# Mutating a minibinder against NinG

The target is recombination protein NinG from Haemophilus parahaemolyticus.

Target sequence: MRNKPPKQHKCKECGEYYTKFRSTQQVCSVKCAMAMGKRKAEEKRKKLEKANRLEASRRMRDRKEKLKSRSDWLKDLQRVFNEFIRLR

Starting binder: SDFDIDMVGSYINIADAYARNPDVPAAELARALAEAERVYAENRDDLERAIREPESEERRRELRNFRREAEEILAEVREAVREKQ

All structures and changes in binding described here are computational predictions, unconfirmed by measurement.

## Design 1

Q: What does S10A/A17Q do in the binder's first helix?

A: It is predicted to boost binding and becomes the reference. A10 keeps serine's contact with target A33 and adds M36, while Q17 reaches target F21 and V30, where alanine only grazed V30. Dropping a hydroxyl and lengthening a side chain may both help cover this nonpolar surface.

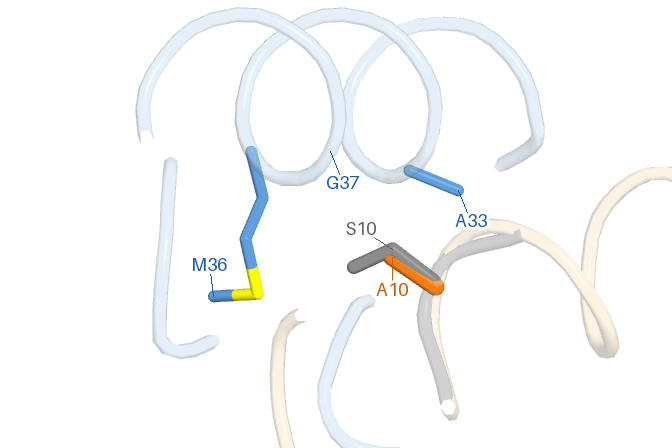
S10A near target A33, M36 and G37, with the old side chain gray, the new one orange and target residues blue. The close-ups each come from a single predicted structure, whose polar contacts are dashed; the discussion ignores those that don't recur across predictions.

## Design 2

Q: How does D16E/Y18N/I73F fare?

A: It scores far below the reference, and no reliable pose emerges. Binder D16 formed a salt bridge with target R22, I73 lay against that arginine, and Y18 touched target V30 and M34. Larger side chains may crowd R22, while asparagine offers less nonpolar surface than tyrosine.

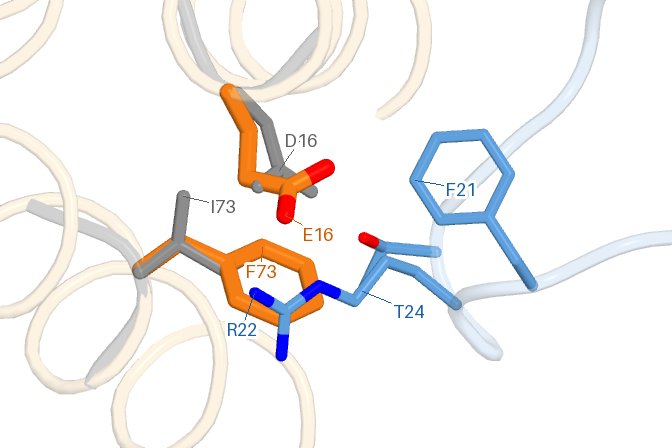
D16E and I73F, overlaid on the reference pose, near target F21, R22 and T24.

## Design 3

Q: What comes of N13Q/E55K?

A: The calculation favors it, and both mutations carry forward. Binder N13 only brushed the target, whereas the longer Q13 rests against target Q25 and hydrogen-bonds to the V27 backbone. That is the likelier source of the gain, since binder loop position 55 has no lasting target contact before or after.

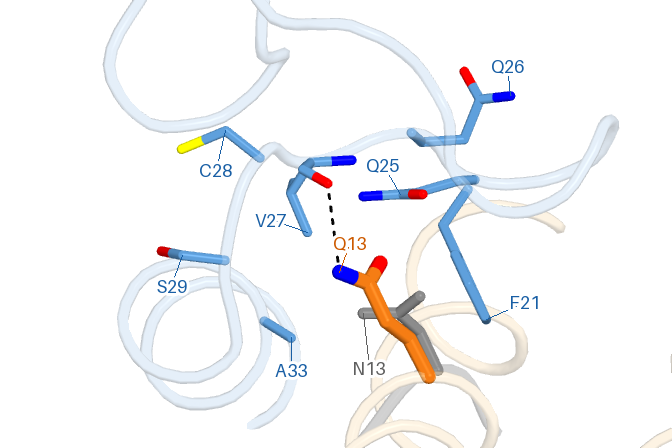
N13Q beside target Q25, V27 and S29.

## Design 4

Q: How does M7D/D16S/I73E compare?

A: It is predicted to diminish binding sharply. Binder D7 still meets target K40, though without methionine's long nonpolar chain. S16 loses the salt bridge to target R22, and E73 forms a new one, which evidently does not make up for the combined changes. Binder D6 also loses touch with K40.

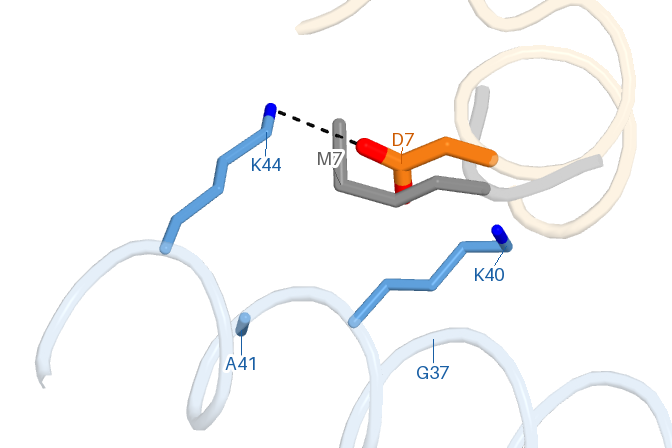
M7D near target G37, K40, A41 and K44.

## Design 5

Q: What happens with Q13F/Q17V?

A: This design scores below the reference. Binder F13 spreads over target F21, Q25, V27, S29, V30 and A33, and V17 touches F21 as well as V30. Phenylalanine's side chain cannot hydrogen-bond to the V27 backbone, however, and the broader contact may be a poor trade for that bond.

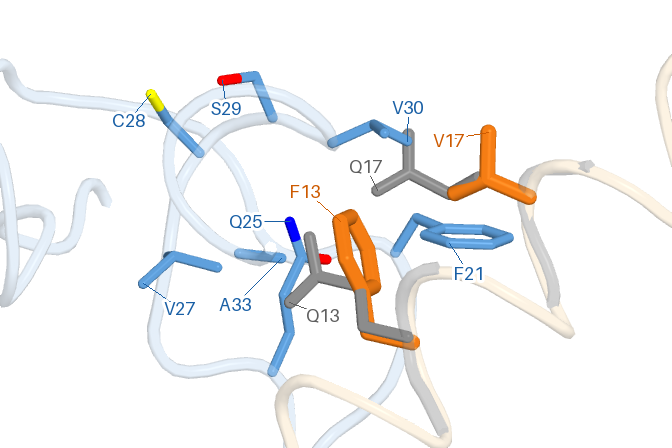
Q13F and Q17V near target F21, Q25, V27 and V30.

## Design 6

Q: What is the effect of Q17K/E69T?

A: It is strongly disfavored by the calculation, which cannot place the binder with confidence. In the reference, E69 in the binder's third helix hydrogen-bonds to the backbone and side chains of target S23 and T24. Threonine is probably too short to do the same, and K17 may also be unwelcome beside the nonpolar target V30.

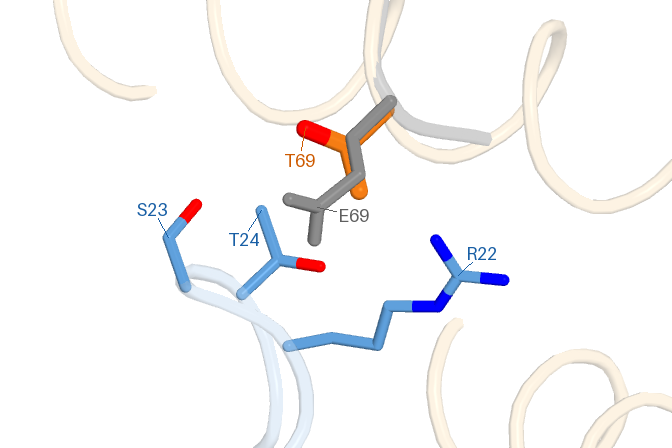
E69T, overlaid on the reference pose, near target R22, S23 and T24.

## Design 7

Q: Where does Q17A/R20K land?

A: It scores below the reference. Binder A17 still touches target V30, but Y18 no longer does. K20 gives up arginine's contact with target F21 while keeping a positive charge near R22, so it plausibly retains the repulsion without the benefit.

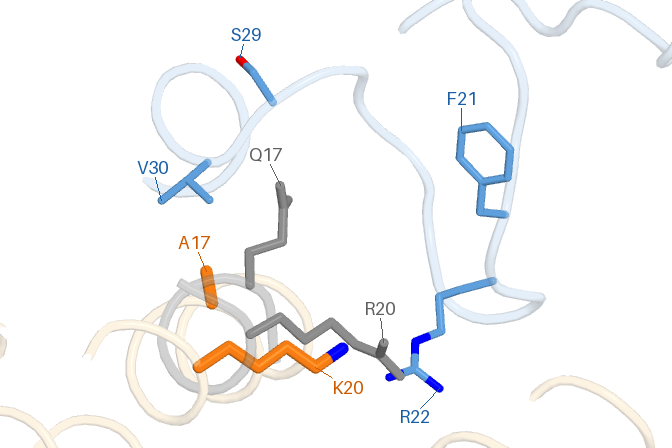
Q17A and R20K near target F21, R22 and V30.

## Design 8

Q: What about Q13M/Q17E?

A: The pair is predicted to diminish binding. Binder M13 lies along target Q25, V27 and S29 but, like F13, lacks the hydrogen bond to the V27 backbone. E17 keeps contact with target V30, though a charge may suit that nonpolar neighbor poorly, and binder Y18 again loses V30.

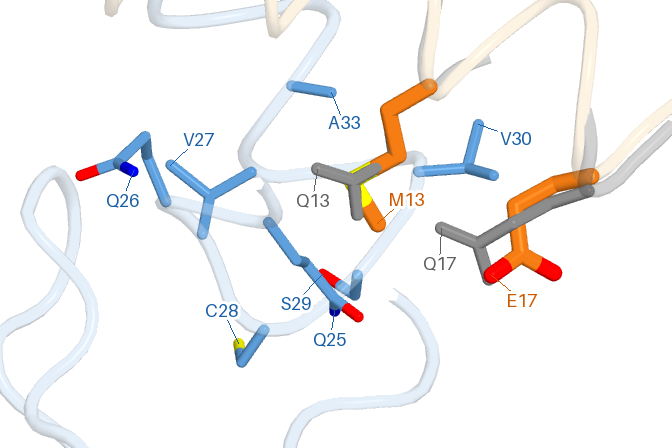
Q13M and Q17E near target Q25, V27, S29 and V30.

## Design 9

Q: How does D6S/I14R/F66L turn out?

A: It falls far below the reference in score, with no dependable model of the complex. Serine cannot reproduce binder D6's salt bridge to target K12. Arginine brings bulk and charge to where I14 met target A33 and M34, and leucine replaces the ring that rested on target T24. Any of these could be responsible.

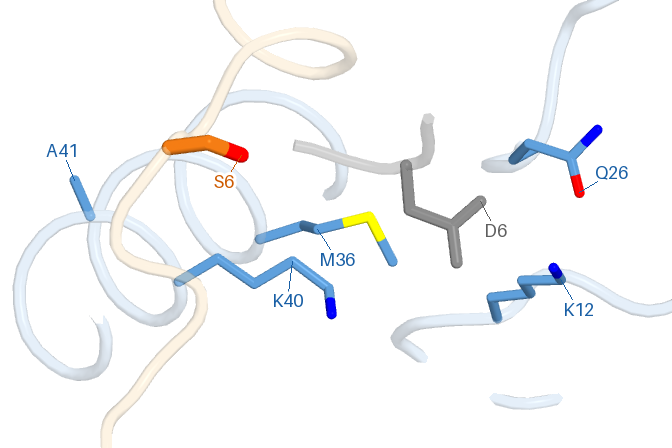
D6S, overlaid on the reference pose, near target K12, M36 and K40.

## Design 10

Q: What does Q13R/R20F do?

A: The calculation strongly disfavors it and leaves the pose uncertain. Arginine may fit poorly where binder Q13 bonded to the target V27 backbone, and it adds positive charge against an already basic target. F20 removes a charge near target R22, but might not reproduce R20's fit against F21.

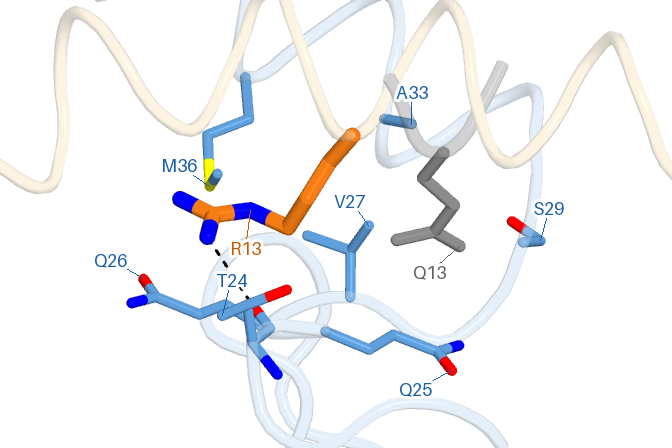
Q13R near target Q25, Q26 and V27.

## Design 11

Q: What follows from D6N/Q17S/F66Y?

A: These mutations are predicted to diminish binding. Neutral binder N6 keeps target M36 but loses K40 and the K12 salt bridge, suggesting that the charge matters. S17 and Y66 still touch target V30 and T24, respectively, although binder E69 loses its hydrogen bond to the T24 side chain.

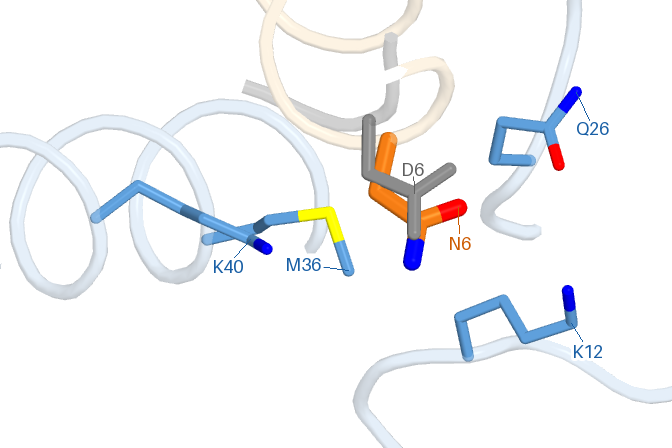
D6N near target K12, M36 and K40.

## Design 12

Q: How does Y11M/D16N/R20M score?

A: It scores far below the reference and yields no trustworthy pose. Binder Y11 lay against target G37 and hydrogen-bonded to its backbone, a bond methionine is unlikely to replace. N16 lacks the charge for a salt bridge with target R22, and M20 replaces the arginine that met F21. Their separate effects are unknown.

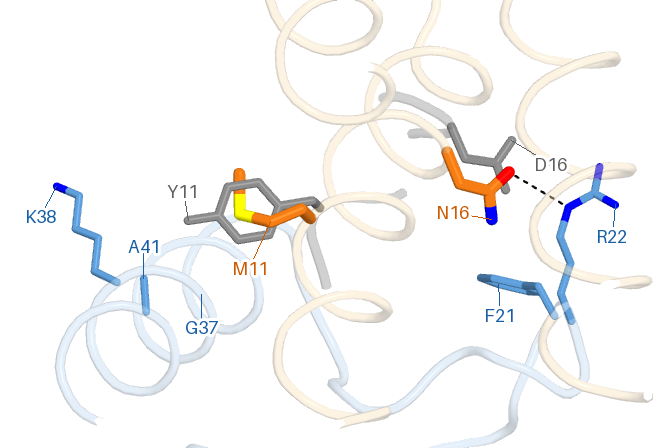
Y11M and D16N near target F21, R22 and G37.

## Design 13

Q: What results from Q13E/N65R?

A: It is disfavored by the calculation. The pose shifts, with binder E13 hydrogen-bonding to the backbone of target Q26 as well as V27. Meanwhile, R65 loses asparagine's hydrogen bond to target S23, binder D4 loses its salt bridge to K40, and D6 packs less closely with K12. These losses may outweigh the local gain.

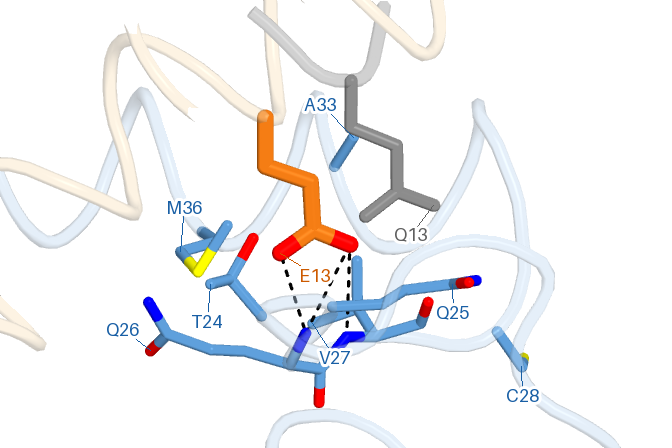
Q13E near target Q25, Q26, V27 and M36.

## Design 14

Q: How does D4E/I14V/D46E fare?

A: It is predicted to boost binding and becomes the new reference. Binder E4 gives up the salt bridge to target K40, while E46 in the second helix reaches target K44 to form one that D46 did not. The smaller V14 keeps target A33 and M34, and binder Q17 gains a hydrogen bond to the V30 backbone, though Y11 loses its bond to G37. The new bridge or a closer fit could explain the gain, but neither is isolated.

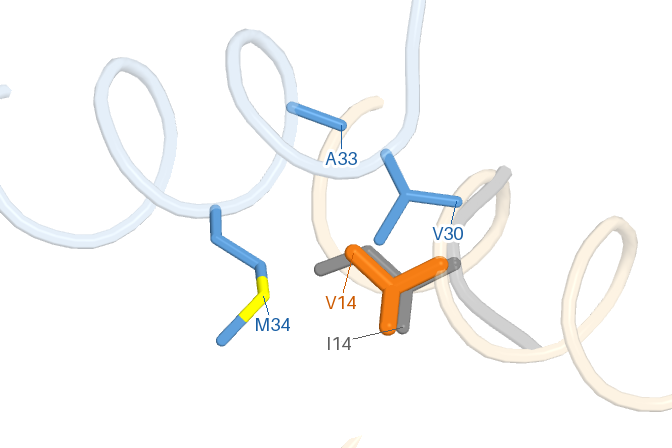
I14V beside target V30, A33 and M34.

## Design 15

Q: What is the result of I73L/E76Q?

A: The calculation strongly disfavors it. Binder L73 still lies against target R22, but Q76 offers that arginine a neutral hydrogen bond in place of a salt bridge. Binder E69 also loses its bond to the target S23 backbone. Weaker charge pairing and a disturbed fit along this loop may both contribute.

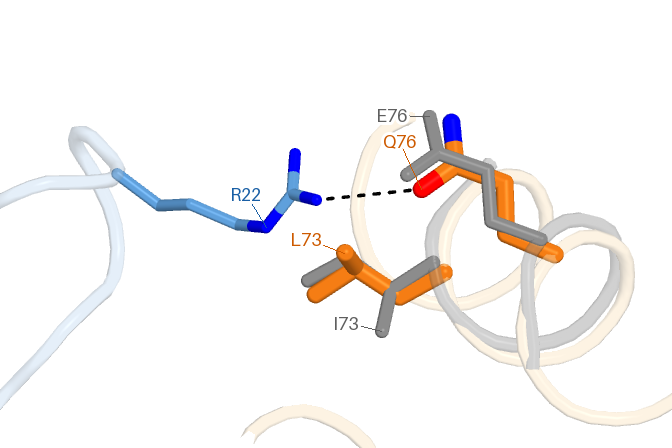
I73L and E76Q beside target R22.

## Design 16

Q: What happens with D6E/D16E/R20W?

A: Binding is predicted to diminish greatly, and the binder has no convincing placement. Both glutamates preserve charge, but their extra length may misalign the salt bridges to target K12 and R22. The bulky tryptophan beside target F21 could equally be the cause.

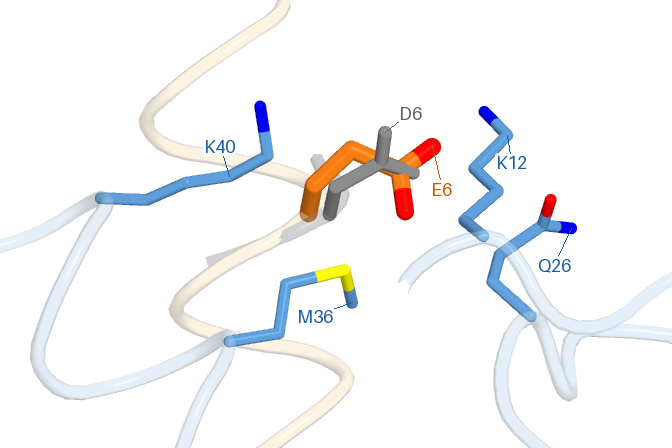
D6E, overlaid on the reference pose, near target K12, M36 and K40.

## The resulting binder

Design 14 is the best overall. It carries D4E/S10A/N13Q/I14V/A17Q/D46E/E55K, scores far above the start and has a confidently predicted interface.

Final sequence: SDFEIDMVGAYIQVADQYARNPDVPAAELARALAEAERVYAENRDELERAIREPKSEERRRELRNFRREAEEILAEVREAVREKQ

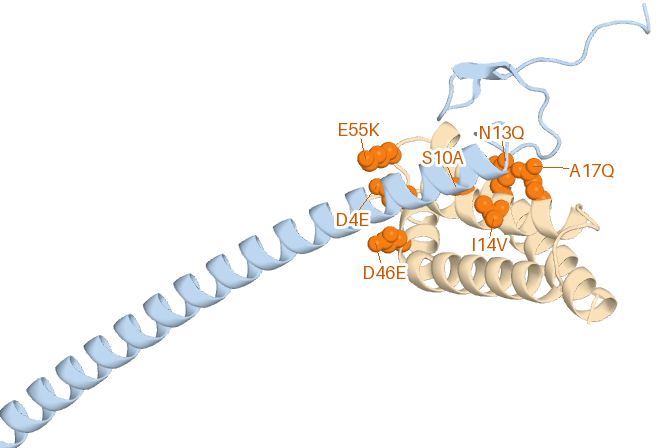
The final complex, with the target pale blue, the binder pale orange and side chains that differ from the start as orange spheres.

## What this target wants

The predictions favor acidic binder residues facing the target's basic ones: D6 at K12, D16 and E76 at R22, and E46 at K44. Binder E69 and N65 supply hydrogen bonds to the target's S23–T24 loop, with F66 against T24 and I73 against R22.

Along the binder's first helix, the favored designs place compact nonpolar A10 and V14 against target A33 and M34. Binder M7, Y11, Y18 and R20 cover target K40, G37, V30 and F21, respectively. Glutamines at binder positions 13 and 17 combine packing with hydrogen bonds to the backbone of target V27 and V30.

The calculations argue against neutralizing D6, D16 or E76, lengthening D6 or D16, shortening E69, putting arginine at position 14, or replacing Q13, Q17 or R20. Because every design changes several residues, these preferences rest on combinations rather than isolated mutations.